The target was the metal binding domain of Ada from Fulvimarina: MPLQNRVTPEGDFVAHPSRSGLFMGNRGILHDETKQLGSARWRHKHWIICRLVFAGRQREMMSKGAYTELFFLDEAVALAAGHRPCAECRREAFKAFQAAFAGPGKEPMSAKAMDDALHRMRIDKRTKAPSRAGLAAETLPDGAFIRMENESWLILGKNRLRYRPSGYDKTEPRPSGLVPVLTPLPSLAALRNGYRPVLHESATRLSG

The starting antibody Fv, numbered sequentially along its heavy (H:) and light (L:) chains, was: VH: EVQLQQSGAELVKAGASVKLSCPASGLTSLLLQSHWVKQRPEQGLEWIGRIILKAGDTKFDPKFQGKATITADTSSNTAYLQLSSLTSEDTAVYYCARRTPFSPDYWGQGTTLTVSS VL: DIQMTQSSSSFSVSLGDRVTITCKATEDLDYVLAWYQQKPGSAPRLLISGADDLETGVPSRFSGSGSGKDYTLSITSLQTEDVATYYCQQHLDGYSTFGGGTKLEIK

All structures and outcomes here are computed predictions, and none has been checked by experiment.

## Candidate 1

H:L30E/L:L92Y was predicted to impair binding severely. In the starting design, our template, H:L30 in CDR-H1 rested against the target's M24 and F71, and L:L92 in CDR-L3 against R91 (unprefixed residues are the target's). The candidate could not be placed reliably. A charge on a hydrophobic patch may have been costly, but so may the bulkier tyrosine.

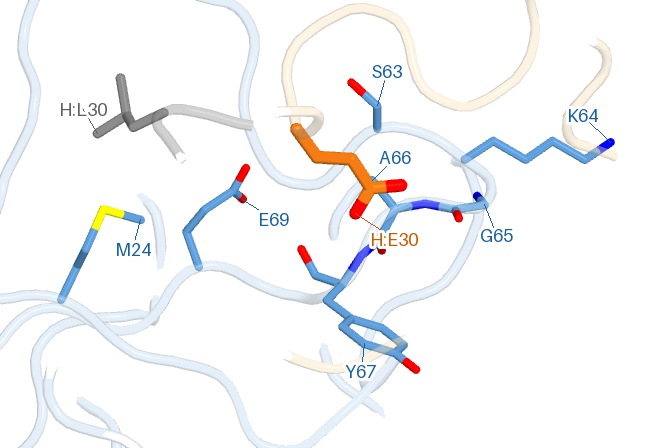
H:L30E is overlaid on the template's pose near M24, A66 and Y67, with the old side chain gray, the new one orange and target residues blue. These views use one predicted model apiece and draw its polar contacts as dashes; only those that persist from model to model count as bonds in the text.

## Candidate 2

H:F102Y/L:Y31E/L:D53E outperformed the template in silico by a wide margin. In CDR-H3, H:F102 had touched A87, whereas the tyrosine lay against H46 and I48. In CDR-L1, L:Y31 had hydrogen-bonded to the P108 backbone; the glutamate bonded to the backbone of A111 and K112, plausibly because a carboxylate suits backbone NH groups. L:E53 in CDR-L2 kept the aspartate's hydrogen bond to H46 but left K112. The credit could not be divided, and all three mutations entered the template.

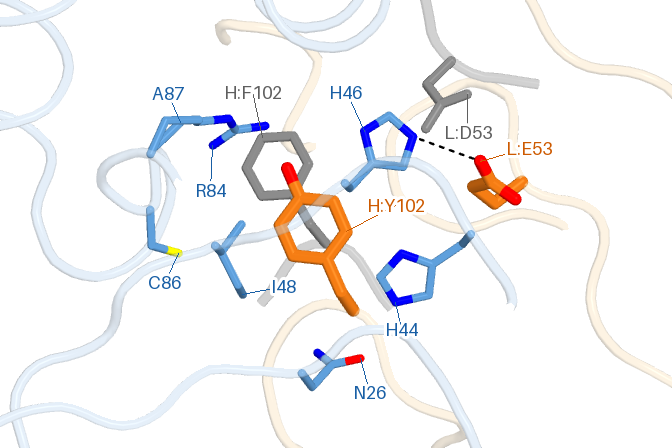
H:F102Y and L:D53E are shown with H44, H46, I48 and A87.

## Candidate 3

With L:D30K/L:L92N/L:D93A, predicted binding fell sharply, and no dependable complex emerged. L:D30 had formed salt bridges with R91 and K95, while L:L92 and L:D93 also engaged R91. Removing acids and facing this basic helix with a lysine probably turned attraction into repulsion.

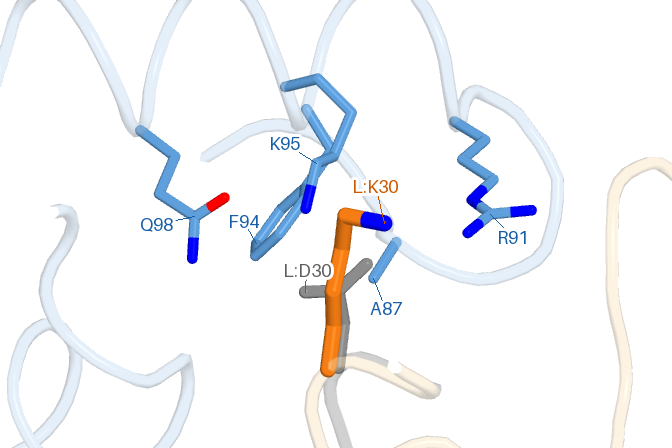
L:D30K is overlaid on the template's pose beside R91, F94 and K95.

## Candidate 4

H:L31A/H:K54A was predicted to improve binding. H:L31 in CDR-H1 had touched M24, C50 and V53; the alanine sat against F54. In CDR-H2, H:A54 retained the lysine's contact with F54. Nearby, H:Q33 gained a hydrogen bond to E88 and H:P101 reached I48, although H:L30 left M24 and F71. Smaller side chains may have let the loops settle differently. Both alanines were carried forward.

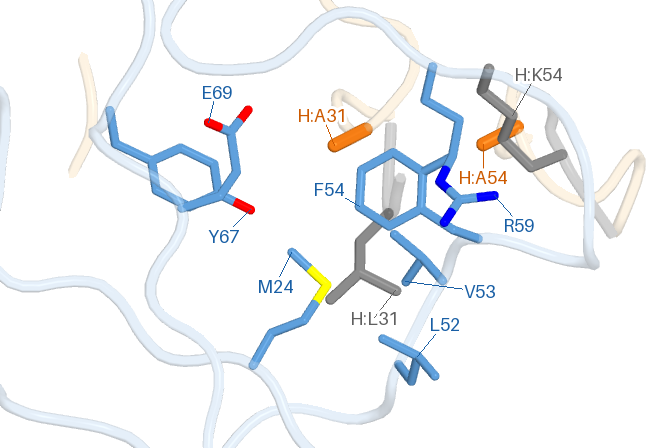
H:L31A and H:K54A are shown with M24, V53 and F54.

## Candidate 5

H:L53Y/H:Y102N underperformed the template in silico. Neither residue at H:53 held a lasting contact. H:Y102 had spanned H44, H46 and I48, whereas asparagine kept I48 and bonded to the H46 backbone but lost H44. The new bond may not have repaid the loss of a broad aromatic surface.

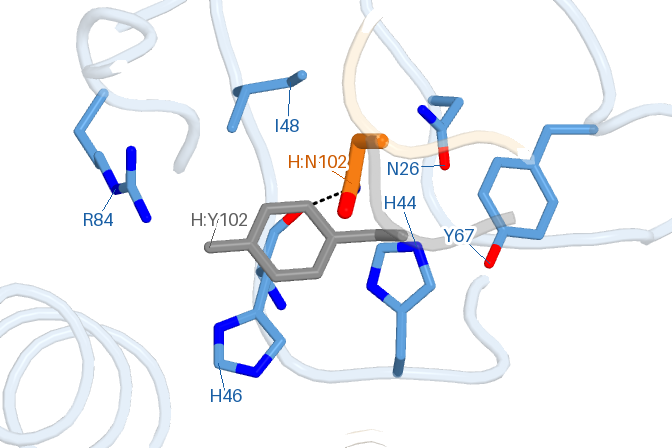
H:Y102N is shown with H44, H46 and I48.

## Candidate 6

For H:R99S/L:G94R, the prediction was much weaker binding. H:R99 in CDR-H3 had formed a salt bridge with E88, which serine could not replace. L:G94 had only grazed E88, and arginine there merely brushed V53, E88 and C89. H:Q33 also lost its bond to E88. A positive charge on another loop was apparently no substitute.

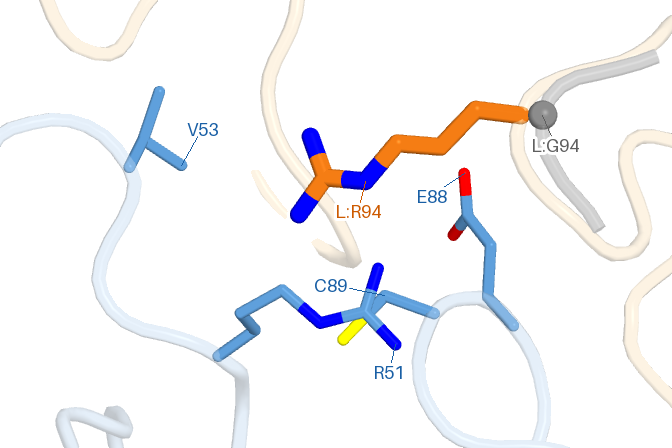
L:G94R is shown with V53, E88 and C89.

## Candidate 7

H:Y102F/L:E27Y/L:L92F fell far behind the template in silico. The binder shifted, and H:F102 lay against M24, G25, N26 and C50, away from the tyrosine's site. L:Y27 gave up the glutamate's salt bridge to R91, while L:F92 still touched that arginine. Losing either the hydroxyl or the charge could have unsettled the arrangement.

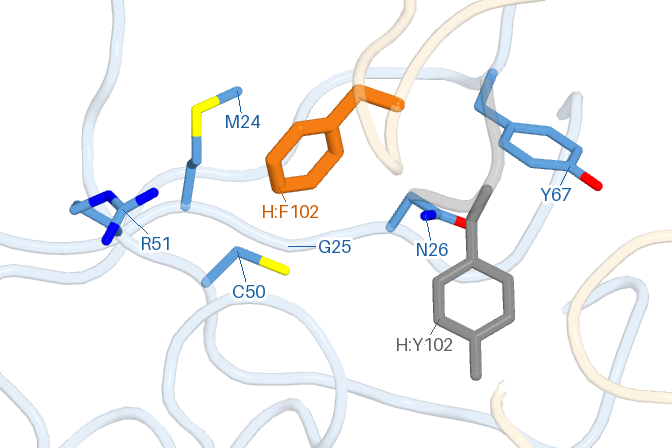
H:Y102F is shown near M24, N26 and C50, with the old binder overlaid on the new pose.

## Candidate 8

H:Y106K/L:D52Q was predicted to impair binding. H:Y106 in CDR-H3 had hydrogen-bonded to the G65 backbone, and lysine found no stable partner. In CDR-L2, glutamine still touched K112 but lacked the salt bridge of L:D52. This candidate alone could not tell us which loss mattered.

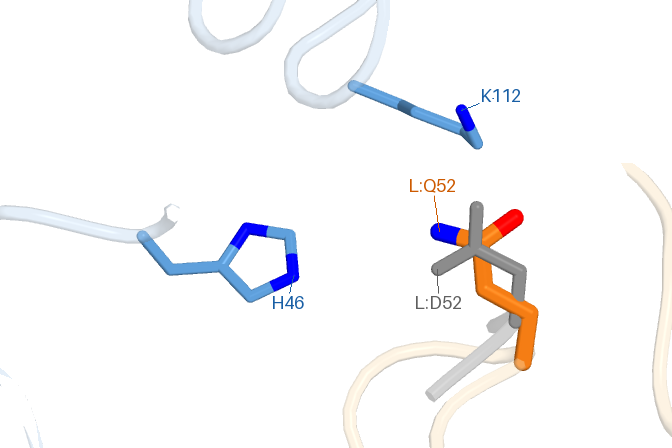
L:D52Q is shown with H46 and K112.

## Candidate 9

L:D52N/L:D93N left predicted binding about the same. L:N52 stayed against K112 and traded the salt bridge for a hydrogen bond to H46. L:D93 had held R91 by a salt bridge and E88 through the backbone, whereas asparagine only skimmed both. Neither charge seemed essential, unless the new bond compensated. The template was retained.

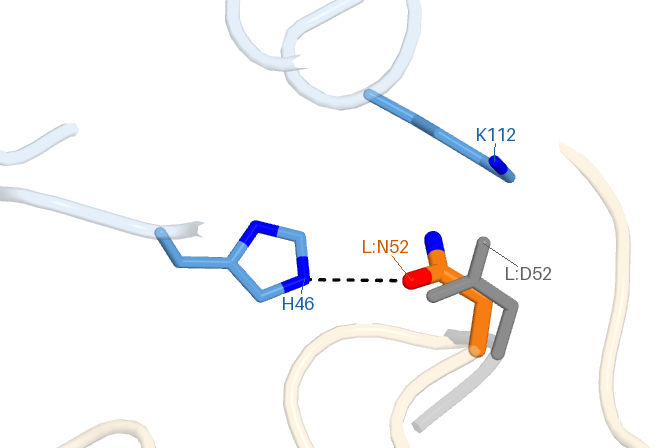
L:D52N is shown with H46 and K112.

## Candidate 10

H:L53E/H:Y102R/L:D93K underperformed heavily in silico, yielding no trustworthy placement. H:L53 had no persistent contact to lose. However, arginine replaced the ring lying on H44, H46 and I48, and lysine replaced an acid paired with R91. Since a neutral residue had been tolerated at L:93, repulsion was one plausible cause.

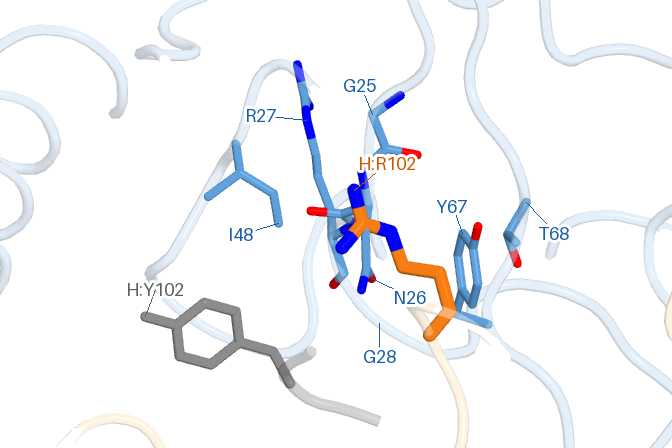
H:Y102R is overlaid on the template's pose near N26, R27 and I48.

## Candidate 11

A large loss of binding was predicted for L:H91Y/L:G94S, both in CDR-L3. Tyrosine lay against E88 as histidine had, and serine lost the glycine's faint contact with it. Those small differences hardly explained the result, though the heavy chain also lost contacts with E88, F54 and I48. The loop may have had little room for larger residues.

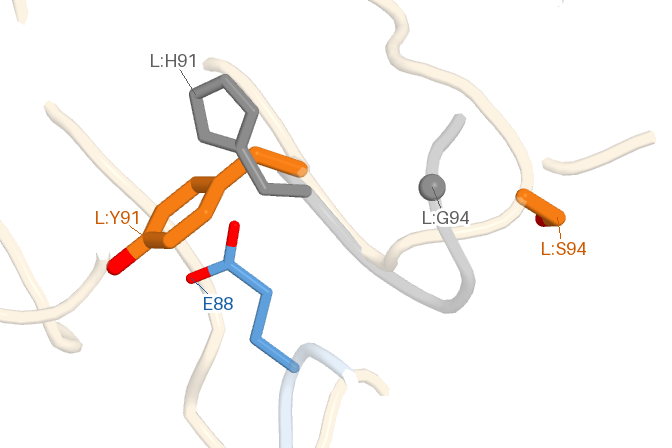
L:H91Y and L:G94S are shown with E88.

## Candidate 12

H:R99K/H:Y106P was predicted to impair binding greatly, and the complex could not be modelled with confidence. The template had paired H:R99 with E88 and H:Y106 with the G65 backbone. Lysine preserved the charge without arginine's reach or forked hydrogen bonding, while proline removed the hydroxyl and may have distorted CDR-H3.

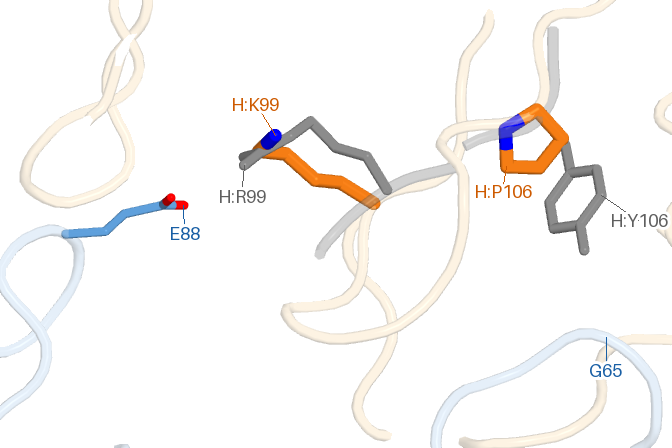
H:R99K and H:Y106P are overlaid on the template's pose with E88 and G65.

## Candidate 13

H:T100D/L:D52A outperformed the template in silico. H:T100 in CDR-H3 had simply rested on Y67; aspartate kept that contact and added a hydrogen bond, as suits a carboxylate beside a tyrosine. H:L32 also reached Y67, and the H:Y102 backbone bonded to N26. L:A52 let go of K112, again suggesting that this salt bridge was dispensable. The pair joined the template, although neither mutation was tested alone.

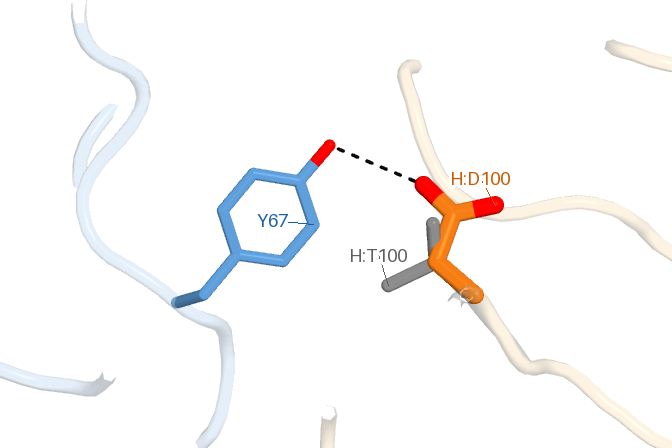
H:T100D is shown with Y67.

## Candidate 14

With H:A31G/H:L32F/L:D30E, modelled binding deteriorated substantially. Glycine only grazed V53 and F54, where alanine had sat against F54. H:F32 touched A66 as well as the leucine's partner, Y67. L:E30 kept the salt bridge to K95 but lost the one to R91, suggesting that length mattered alongside charge, though either heavy-chain mutation could have contributed.

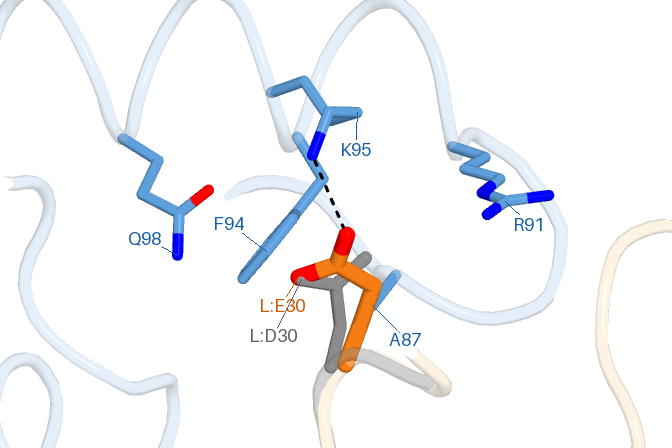
L:D30E is shown with R91, F94 and K95.

## Candidate 15

H:L27P/H:Y106H/L:D93N performed far below the template in silico and had no reliable docked structure. H:L27 had lightly touched S63, K64 and A66, H:Y106 had bonded to G65, and L:D93 had engaged E88 and R91. Because L:D93N had been tolerated in another combination, suspicion fell on the proline constraining CDR-H1 or the shorter ring at H:106.

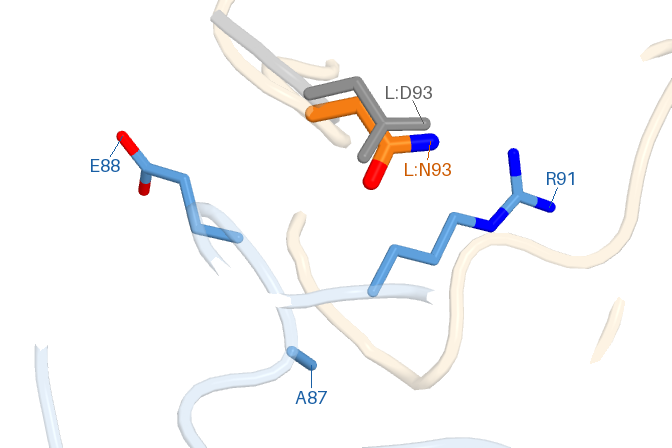
L:D93N is overlaid on the template's pose near A87, E88 and R91.

## Candidate 16

H:A55G/L:E31D made no appreciable difference to predicted binding. H:55 in CDR-H2 stayed at the fringe, near V53. L:D31 lost contact with S110 but preserved the glutamate's bonds to the A111 and K112 backbone, so either acid seemed adequate. The template stayed as it was.

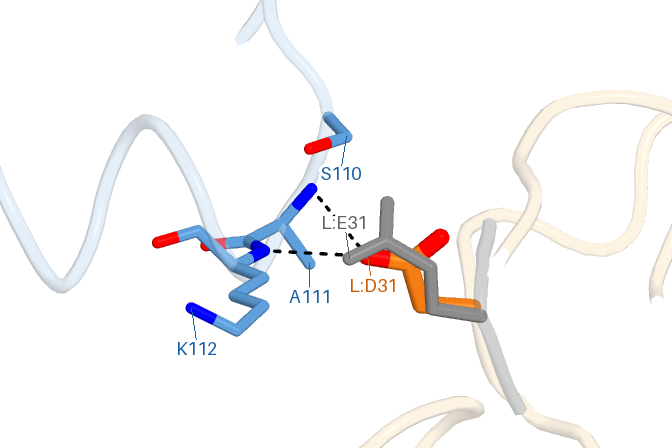
L:E31D is shown with S110, A111 and K112.

## Candidate 17

L:H91R/L:L92M was predicted to impair binding markedly. Arginine touched E88, like the histidine, without forming a salt bridge, and methionine replaced leucine against R91. These similar contacts did not explain the drop, although heavy-chain contacts with Y67, I29 and G65 disappeared.

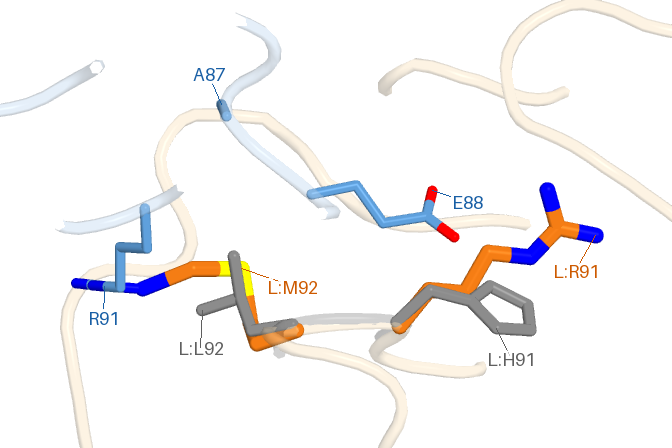
L:H91R and L:L92M are shown with A87, E88 and R91.

## What the predictions favored

The best design was candidate 13, which carried H:L31A/H:K54A/H:T100D/H:F102Y/L:Y31E/L:D52A/L:D53E and far outperformed the starting design in silico.

Its sequence was: VH: EVQLQQSGAELVKAGASVKLSCPASGLTSLALQSHWVKQRPEQGLEWIGRIILAAGDTKFDPKFQGKATITADTSSNTAYLQLSSLTSEDTAVYYCARRDPYSPDYWGQGTTLTVSS VL: DIQMTQSSSSFSVSLGDRVTITCKATEDLDEVLAWYQQKPGSAPRLLISGAAELETGVPSRFSGSGSGKDYTLSITSLQTEDVATYYCQQHLDGYSTFGGGTKLEIK

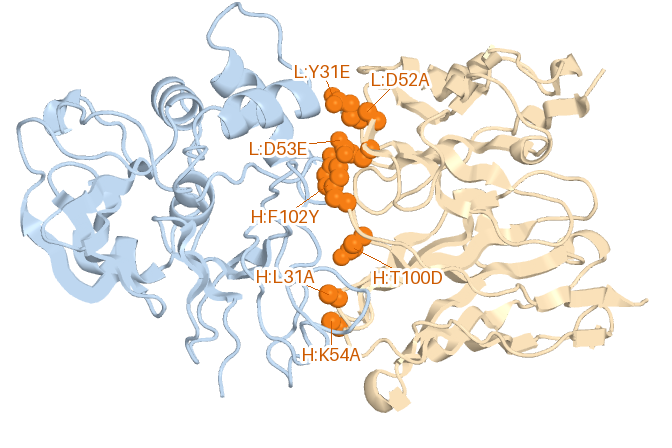
The final complex is shown with the target pale blue, the binder pale orange and side chains that differ from the start as orange spheres.

Mutations always came in groups, so each preference remained an inference. Around E88, the predictions favored arginine at H:99, supported by H:Q33 and L:H91. The basic helix bearing R91 and K95 suited acids at L:27 and L:30, preferably aspartate at the latter. Either acid at L:31 served the backbone of A111 and K112, while a salt bridge from L:52 to K112 appeared optional.

Elsewhere, the models favored tyrosine at H:102 against H44, H46 and I48, glutamate at L:53 beside H46, aspartate at H:100 for Y67, and tyrosine at H:106 for the G65 backbone. Alanines at H:31 and H:54 suited F54.

The predictions argued against positive charges facing R91 and K95, and against replacing H:R99, H:Y102 or H:Y106. They also discouraged altering L:H91, L:L92 or L:G94, since every candidate that did so was predicted to bind far more weakly.